# Minibinder substitutions against a YbjN domain-containing protein

The target is a YbjN domain-containing protein from a Coatesbacteria bacterium.

Target sequence: MATPKDIEGYLDKSGYDFEKVDYGVWTINLPDLGKIAITHNEPLVVIRMKVADLPRKKGLEELYRKLLEMNSDEVVHGAFSIKGDSVILVDTLEDSKLDENELVASISSLEFAASRSIPVIKDYMGK

Starting binder: MRRRRRRRRRRRSSSEDDSFEEMLIRRRIRIARRLMRRARTVSNPREKKVLIRLIILILRSIIELLAAQ

Predicted structure:
Amino acid sequence: MATPKDIEGYLDKSGYDFEKVDYGVWTINLPDLGKIAITHNEPLVVIRMKVADLPRKKGLEELYRKLLEMNSDEVVHGAFSIKGDSVILVDTLEDSKLDENELVASISSLEFAASRSIPVIKDYMGK
Amino acid sequence: MRRRRRRRRRRRSSSEDDSFEEMLIRRRIRIARRLMRRARTVSNPREKKVLIRLIILILRSIIELLAAQ
């Protein structure tokens, strides 16, 4: 079972710039891209990143379709989701067998997906 | 800033678009290198396969960006 101390140790070895925000809560700063939030709510470790804000209007259906296609073709760990007015990336891991490599793979998958999504979202968003 | 081509955009900010794409390429190279270092030493074959799959996707994305310039 990965404890919060185990997870913090994995983050120390990850090469990512992170901060502890609270017990079982960390953030990773991705320069020029955004922040990843990691929460340990036993038995789950949830990794989230807000990617973009969406206006509440019609005409975004092609963007939503593209994000779903990216989930299938280009996201190894996690998925794009819509939550309220935001596009987010979420990955949910079980703490029972979580190790350093799985955590880094998840974070790296979200970082890559976020980076990939910026021009896609920009092209589909109105002015 | 040196500029050569403008096939990408007629906006006056073509060098800014190139710099943005270079920033994307640099980030993806950084992610791929981190993952490659881990893939070299990981003992679990299932984890290694996941890392390699992610590396391949990232490298392909880099090639696509370079080809679009």

All structures and binding effects here are computed predictions, not laboratory measurements.

1. Relative to the starting binder, which is the first baseline, E22R with R38A is predicted to disfavor complex formation. Binder Arg38, on helix 1, forms a salt bridge with target Glu100, hydrogen bonds to Asn101 and the Lys13 backbone, and lies against Val104. Alanine only grazes Asn101. Position 22 has no lasting contact either way, so the lost arginine network is the likelier cause.

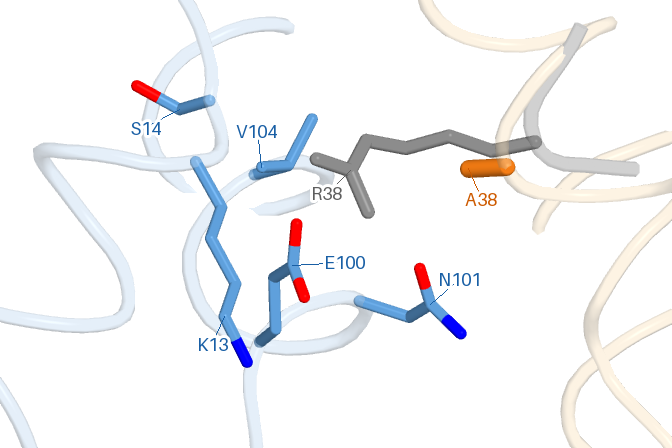
R38A near target Lys13, Glu100, Asn101 and Val104, with the old side chain gray, the new one orange and target residues blue. The close-ups each come from a single predicted structure, whose polar contacts are dashed; the text follows the consensus of the predictions, so the two can differ.

2. The R8L and V50D mutant binds the target better than the baseline in the model, and becomes the new baseline. Binder position 8 stays clear of the target, while position 50, on helix 2, rests against target His77 as either valine or aspartate. A carboxylate may suit the polar histidine better, but the contacts show no clear gain and neither substitution is tested alone.

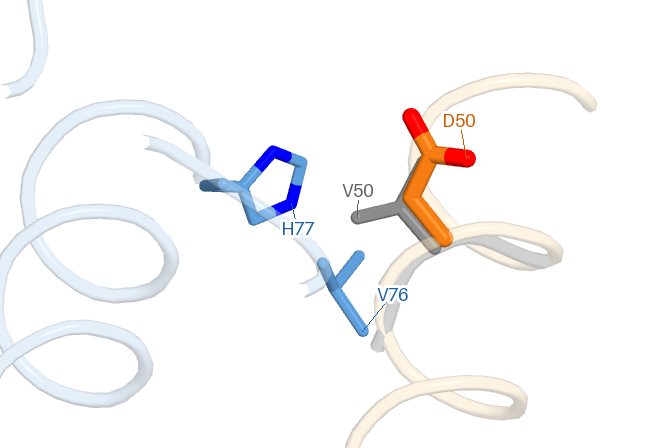
V50D beside target Val76 and His77.

3. Versus the baseline, the M23L, R38L and R53L mutant is predicted to bind worse. Binder Leu38 touches target Asn101 and Val104 but cannot supply arginine's salt bridge or hydrogen bonds, suggesting that nonpolar bulk is not enough here. Binder Leu23 also loosens the contact with target Asp32, and position 53 gives up a faint one with Val76.

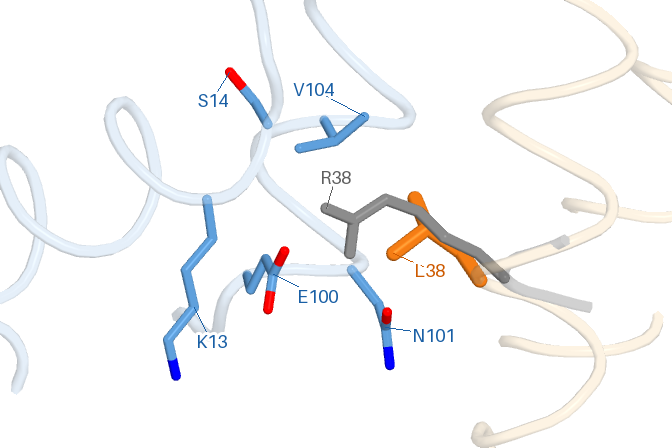
R38L near target Lys13, Glu100, Asn101 and Val104.

4. The predicted effect of R27K, I31F and L57I on binding is strongly unfavorable, and no reliable complex emerges. In the baseline, binder Arg27 pairs with target Glu111, Ile31 fits against target Ser108, Glu111 and Phe112, and Leu57 meets target Glu74. Phenylalanine might crowd the site at position 31, but without a trustworthy structure the cause stays open.

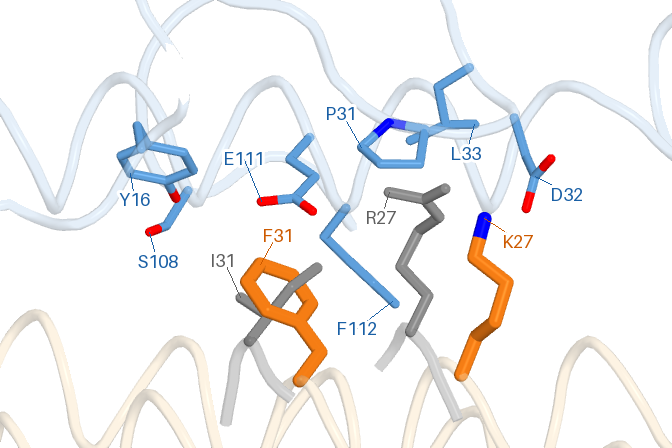
R27K and I31F with target Pro31, Leu33, Ser108, Glu111 and Phe112.

5. With R28P, V42I and L54W, binding drops sharply from the baseline, per the model. Binder Pro28 still touches target Phe112 but lacks arginine's hydrogen bonds to Ser115, and a proline is likely to distort helix 1. Consistent with that, binder Ile31 and Leu35 both leave target Ser108. Binder Trp54 keeps leucine's partners, though its bulk could also contribute, and Ile42 in the loop settles against target Asn101.

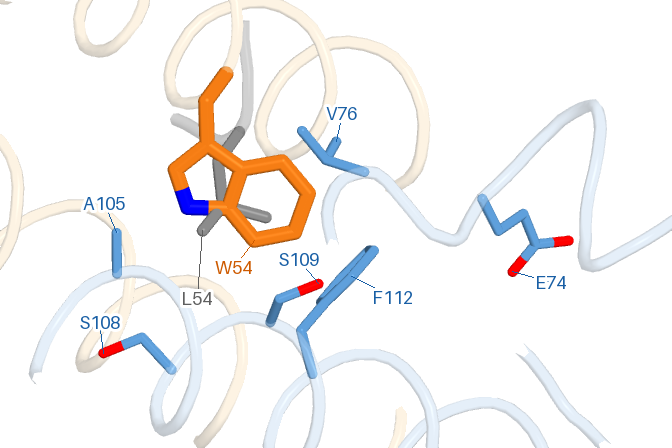
L54W among target Val76, Ser108, Ser109 and Phe112.

6. Predicted affinity for R27N with R53V is compromised relative to the baseline. Binder Arg27 lies along target Leu33, hydrogen bonds to the Pro31 backbone and forms a salt bridge with Glu111. The shorter, neutral asparagine manages only a hydrogen bond to Glu111. Position 53 loses just a marginal contact with target Val76, so reach and charge at 27 probably matter more.

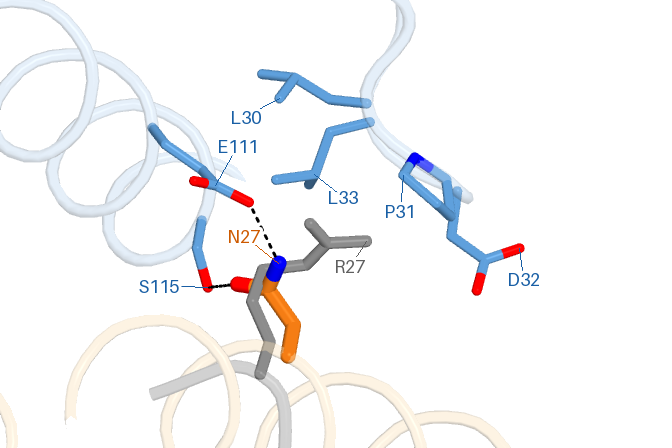
R27N near target Pro31, Leu33 and Glu111.

7. Relative to the baseline, R34V with R53F is expected to strongly disfavor complex formation. Binder Arg34, on helix 1, leans on target Tyr16 and hydrogen bonds to it, whereas valine merely brushes Val104. One turn away, binder Arg38 loses its bond to the target Lys13 backbone. Binder Phe53 sits more closely against target Val76, but that does not rescue the mutant.

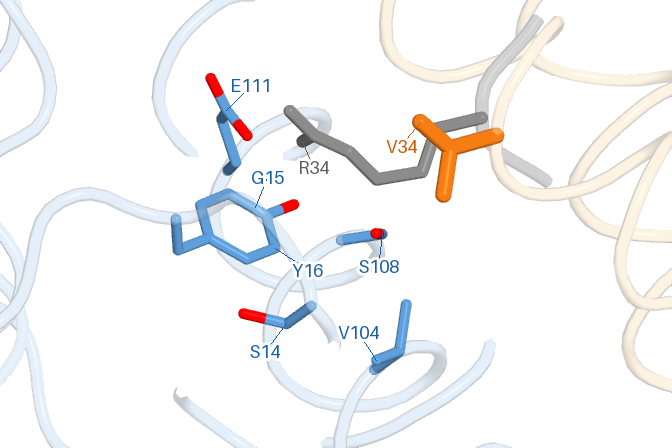
R34V near target Ser14, Tyr16 and Val104.

8. The M23L and L35P mutant binds the target far worse than the baseline in the model. Binder Pro35 keeps the contact with target Ser108 and adds Val104, while Leu23 hardly reaches target Asp32. Between them, binder Arg27 loses its links to target Glu111 and Pro31. Proline cannot donate a helical backbone hydrogen bond, so a disturbed helix 1 is a plausible explanation.

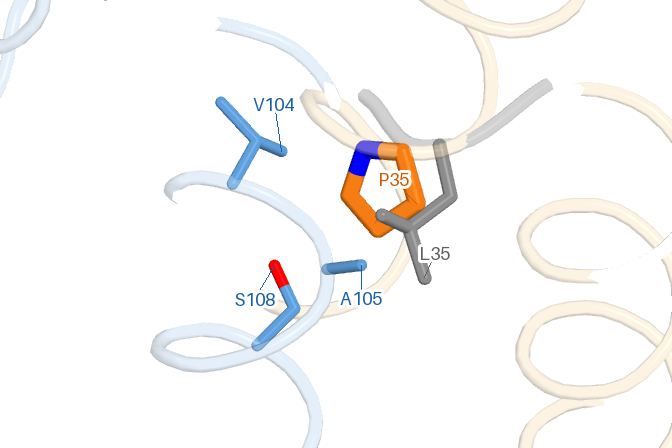
L35P beside target Val104, Ala105 and Ser108.

9. Versus the baseline, M23D with R34Y is predicted to bind much worse. Binder Tyr34 contacts target Ser14, Tyr16 and Val104, trading the hydrogen bond to Tyr16 for one to the Ser14 backbone. Binder Asp23 loses methionine's contact with target Asp32, perhaps because the two carboxylates repel. Either substitution could account for the decline.

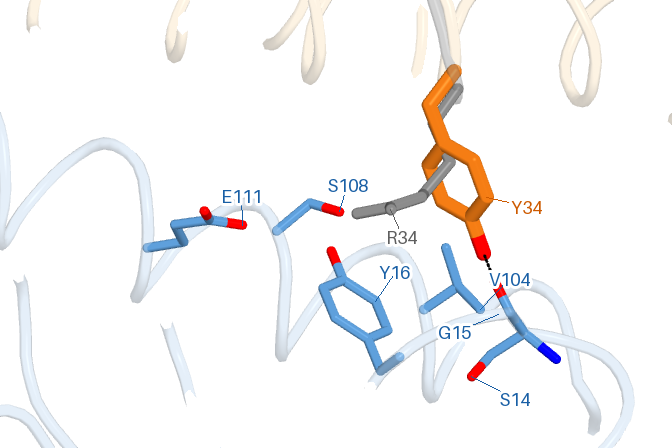
R34Y with target Ser14, Tyr16 and Val104.

10. The computed effect of R28N, V42T and D50K on binding is strongly unfavorable against the baseline. Binder Asn28 retains target Phe112 but loses the hydrogen bonds to Ser115 and the contact with Arg116. Binder Thr42, like valine, only skims target Asn101. Binder Lys50 still meets target His77, with a reversed charge that may suit it less. The contacts do not single out a cause.

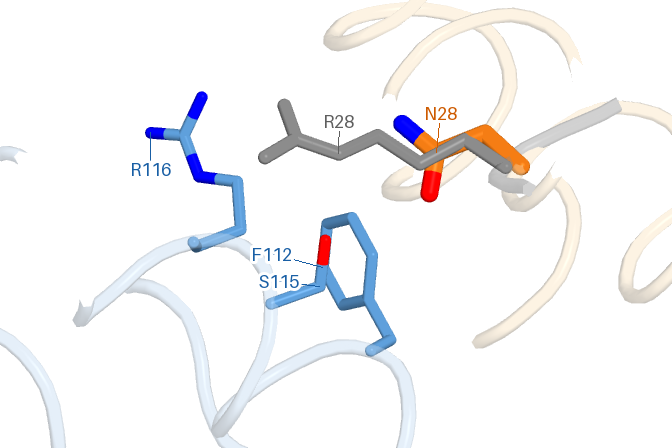
R28N near target Phe112, Ser115 and Arg116.

11. With R53Y and E64R, both on helix 2, modelled binding drops below the baseline. Binder Tyr53 makes fuller contact with target Val76 than arginine does. Binder Glu64 is just within reach of target Arg116, and Arg64 has no stable partner. Placing a positive charge near that target arginine may cost more than the tyrosine offers.

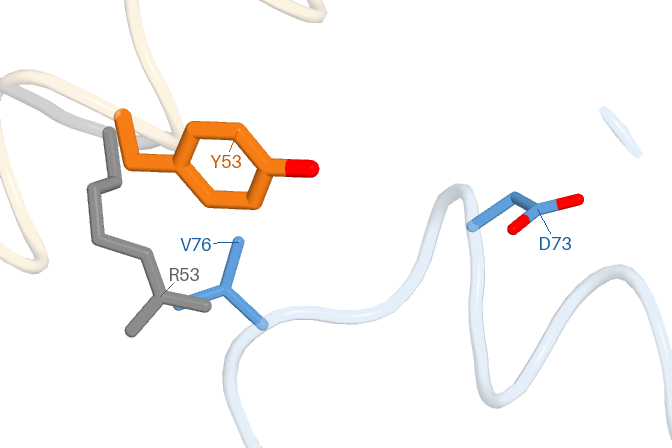
R53Y beside target Asp73 and Val76.

12. Expected affinity for R38N with L57R is compromised compared with the baseline. Binder Arg57 keeps the contact with target Glu74, reaches Val76 and adds hydrogen bonds to the Glu74 and Val75 backbones. Binder Asn38, however, touches only target Asn101. As in mutants 1 and 3, the decline accompanies removal of the Arg38 network, which could mask any benefit at 57.

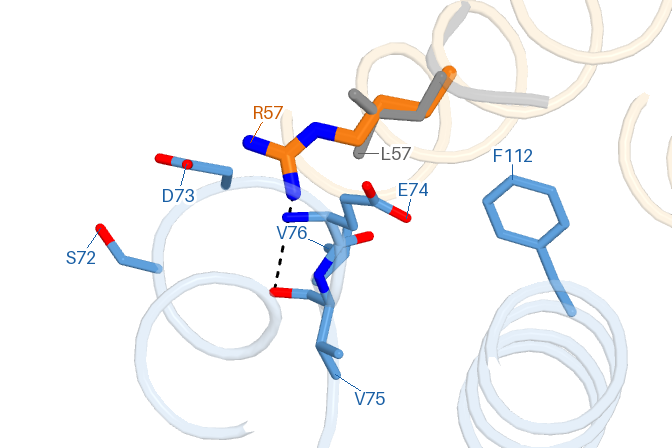
L57R with target Glu74, Val75 and Val76.

13. Relative to the baseline, V42R, E47G and L54Q together are predicted to strongly disfavor complex formation. The contacts alone do not explain this. Binder Arg42 gains a salt bridge to target Asp99, Gly47 removes an acid near target Asp99 and Glu102, and Gln54 hydrogen bonds to target Ala105, Ser108 and Ser109. Possibly burying a polar amide in leucine's place is costly, or glycine weakens helix 2.

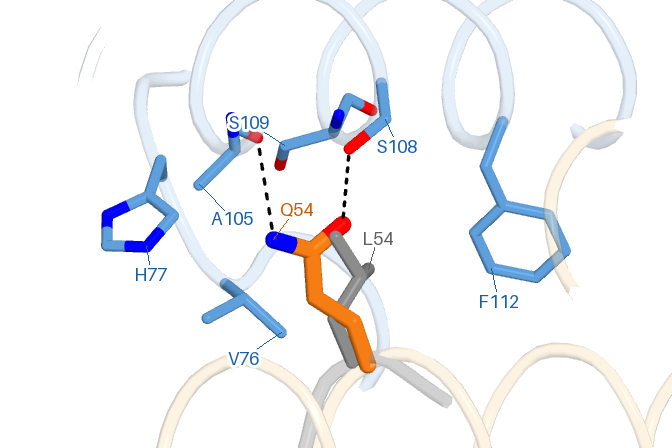
L54Q among target Val76, Ala105, Ser108 and Ser109.

14. The E21V, R28N and I58V mutant binds the target better in the model, and becomes the baseline, retaining R8L and V50D. Binder Asn28 and Val58 both stay against target Phe112, and position 21 remains off the interface. Losing binder Arg28 sacrifices hydrogen bonds to target Ser115 but may relieve repulsion from Arg116. No single substitution can be credited. Since mutant 10 also carries R28N, its decline more likely involves D50K or V42T.

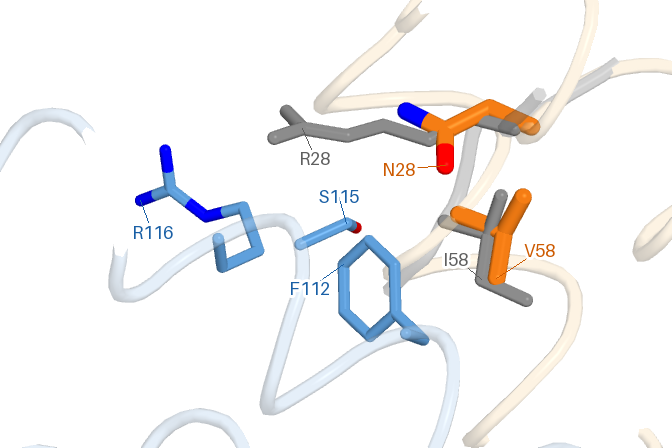
R28N and I58V with target Phe112, Ser115 and Arg116.

15. Versus the new baseline, the T41N, E47Q and L54V mutant is predicted to bind far worse. Binder Val54 keeps target Val76 and Ser109 but no longer reaches Ser108. Binder Gln47 turns a like-charge approach to target Asp99 into a hydrogen bond, and Asn41 loses a slight contact with target Asn101. An underfilled site at 54 is a reasonable, though unproven, explanation.

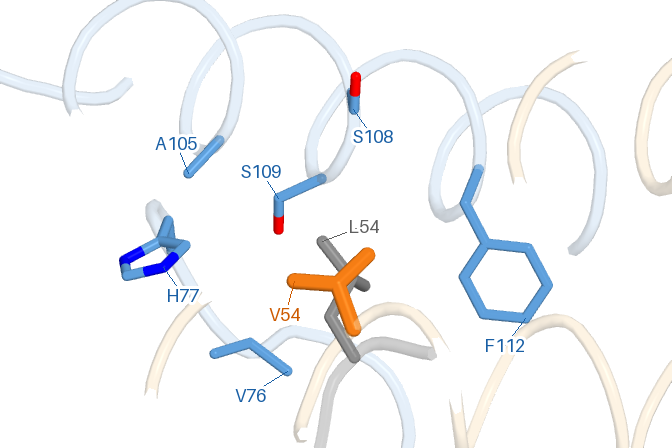
L54V among target Val76, Ser108 and Ser109.

16. The predicted effect of R53L with S61Q on binding is unfavorable. In this baseline, binder Arg53 hydrogen bonds to the target Ser72 backbone and rests on Val76; leucine preserves only the latter contact. Binder Gln61 stays on target Phe112 and adds a hydrogen bond to Arg116. That new bond apparently fails to offset either the lost one or the cost of fitting a larger side chain.

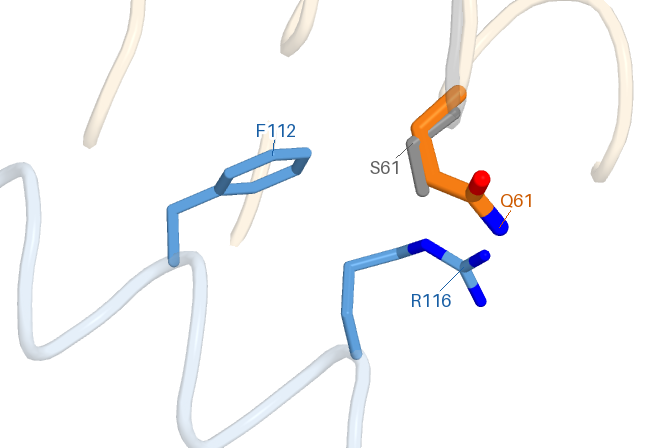
S61Q beside target Phe112 and Arg116.

17. With R27K, E47R and L57V, binding falls far below the baseline, per the model, and the binder cannot be placed with confidence. In the baseline, binder Arg27 engages target Pro31, Leu33 and Glu111, Glu47 lies near target Asp99, and Leu57 touches target Glu74 and Phe112. Mutant 4 likewise combines R27K with a beta-branched residue at 57, so suspicion falls on both positions.

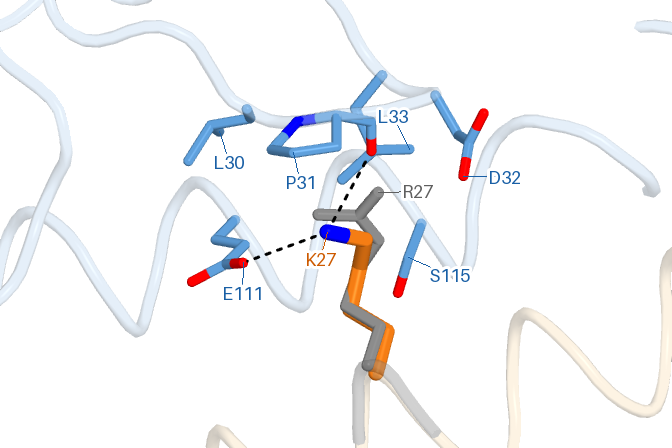
R27K near target Pro31, Leu33 and Glu111.

18. Predicted affinity for E47S with R53M is severely compromised relative to the baseline. Binder Ser47 removes the like charge near target Asp99 but finds no partner. Binder Met53 loses the bond to target Ser72 and most of the Val76 contact, and binder Arg38 loses its hydrogen bond to target Asn101. These losses fit the direction of the change, though they do not clearly explain its size.

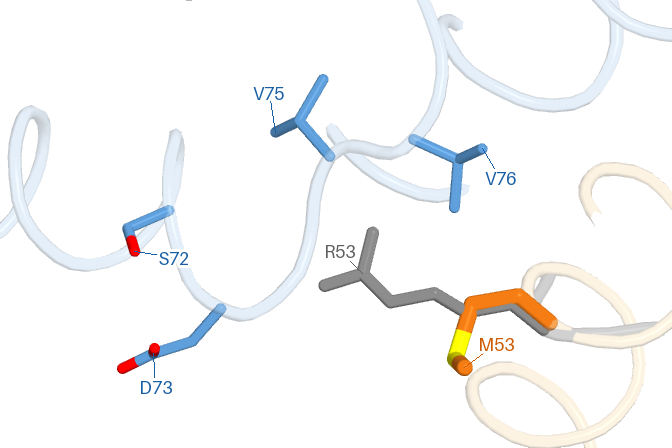
R53M near target Ser72 and Val76.

19. Relative to the baseline, F20Y, L24I and I31K together are expected to strongly disfavor complex formation, leaving no dependable bound structure. In the baseline, binder Phe20 rests on target Ile118, Leu24 grazes target Ser115, and Ile31 sits against target Glu111 and Phe112. Lysine could in principle pair with Glu111, but burying its charge beside Phe112 may be too costly. The other two substitutions cannot be ruled out.

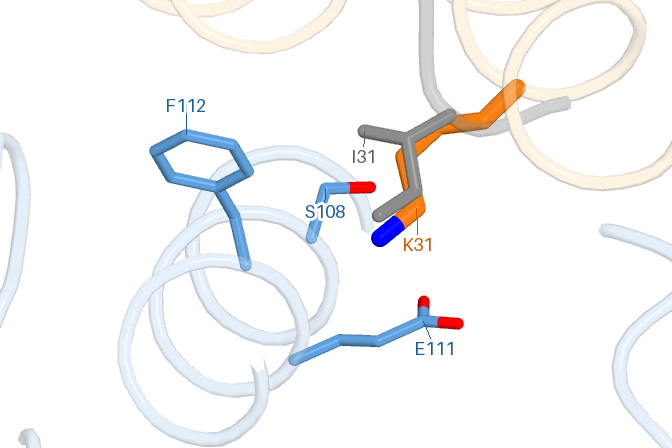
I31K with target Ser108, Glu111 and Phe112.

The best design overall is mutant 14, which carries R8L, E21V, R28N, V50D and I58V. It is predicted to bind far better than the starting binder, with a confidently modelled interface.

Final binder: MRRRRRRLRRRRSSSEDDSFVEMLIRRNIRIARRLMRRARTVSNPREKKDLIRLIILVLRSIIELLAAQ

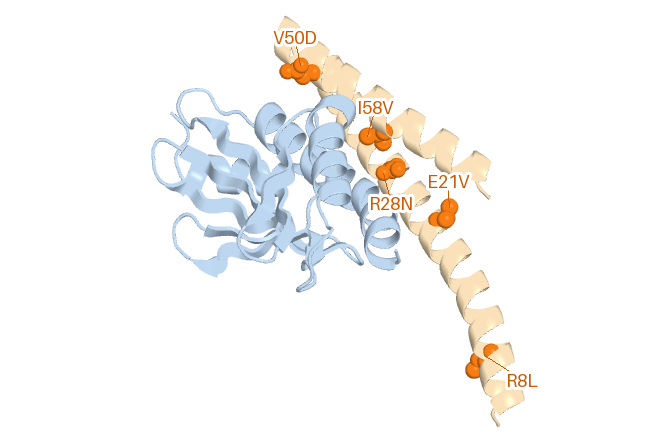
The final complex, with the target pale blue, the binder pale orange and side chains that differ from the start shown as orange spheres.

The predictions favor two intact binder helices with nonpolar side chains at the center of the interface and long arginines around it. Because every mutant combines substitutions, preferences at single positions are inferences. On helix 1, binder Arg27 pairs with target Glu111, Arg34 bonds to target Ser14 and Tyr16, and Arg38 links target Lys13, Glu100 and Asn101. On helix 2, binder Arg53 reaches the target Ser72 backbone.

At the center, the predictions favor aliphatic residues at binder Ile31, Leu35, Leu54, Leu57 and Val58, which together cover target Val76, Ser108, Ser109 and Phe112. Binder Phe20 and Met23 extend the contact to target Ile118 and Asp32, respectively. The best design also has compact, neutral residues at 28 and 61 beside target Phe112, and aspartate at 50 beside target His77.

The predictions argue against prolines in helix 1, replacing the four arginines above, charge or extra bulk at 31, and anything larger, smaller or more polar than leucine at 54. Extra hydrogen bonds do not guarantee better predicted binding, and no mutant that removes binder Glu47 improves, despite its closeness to target Asp99.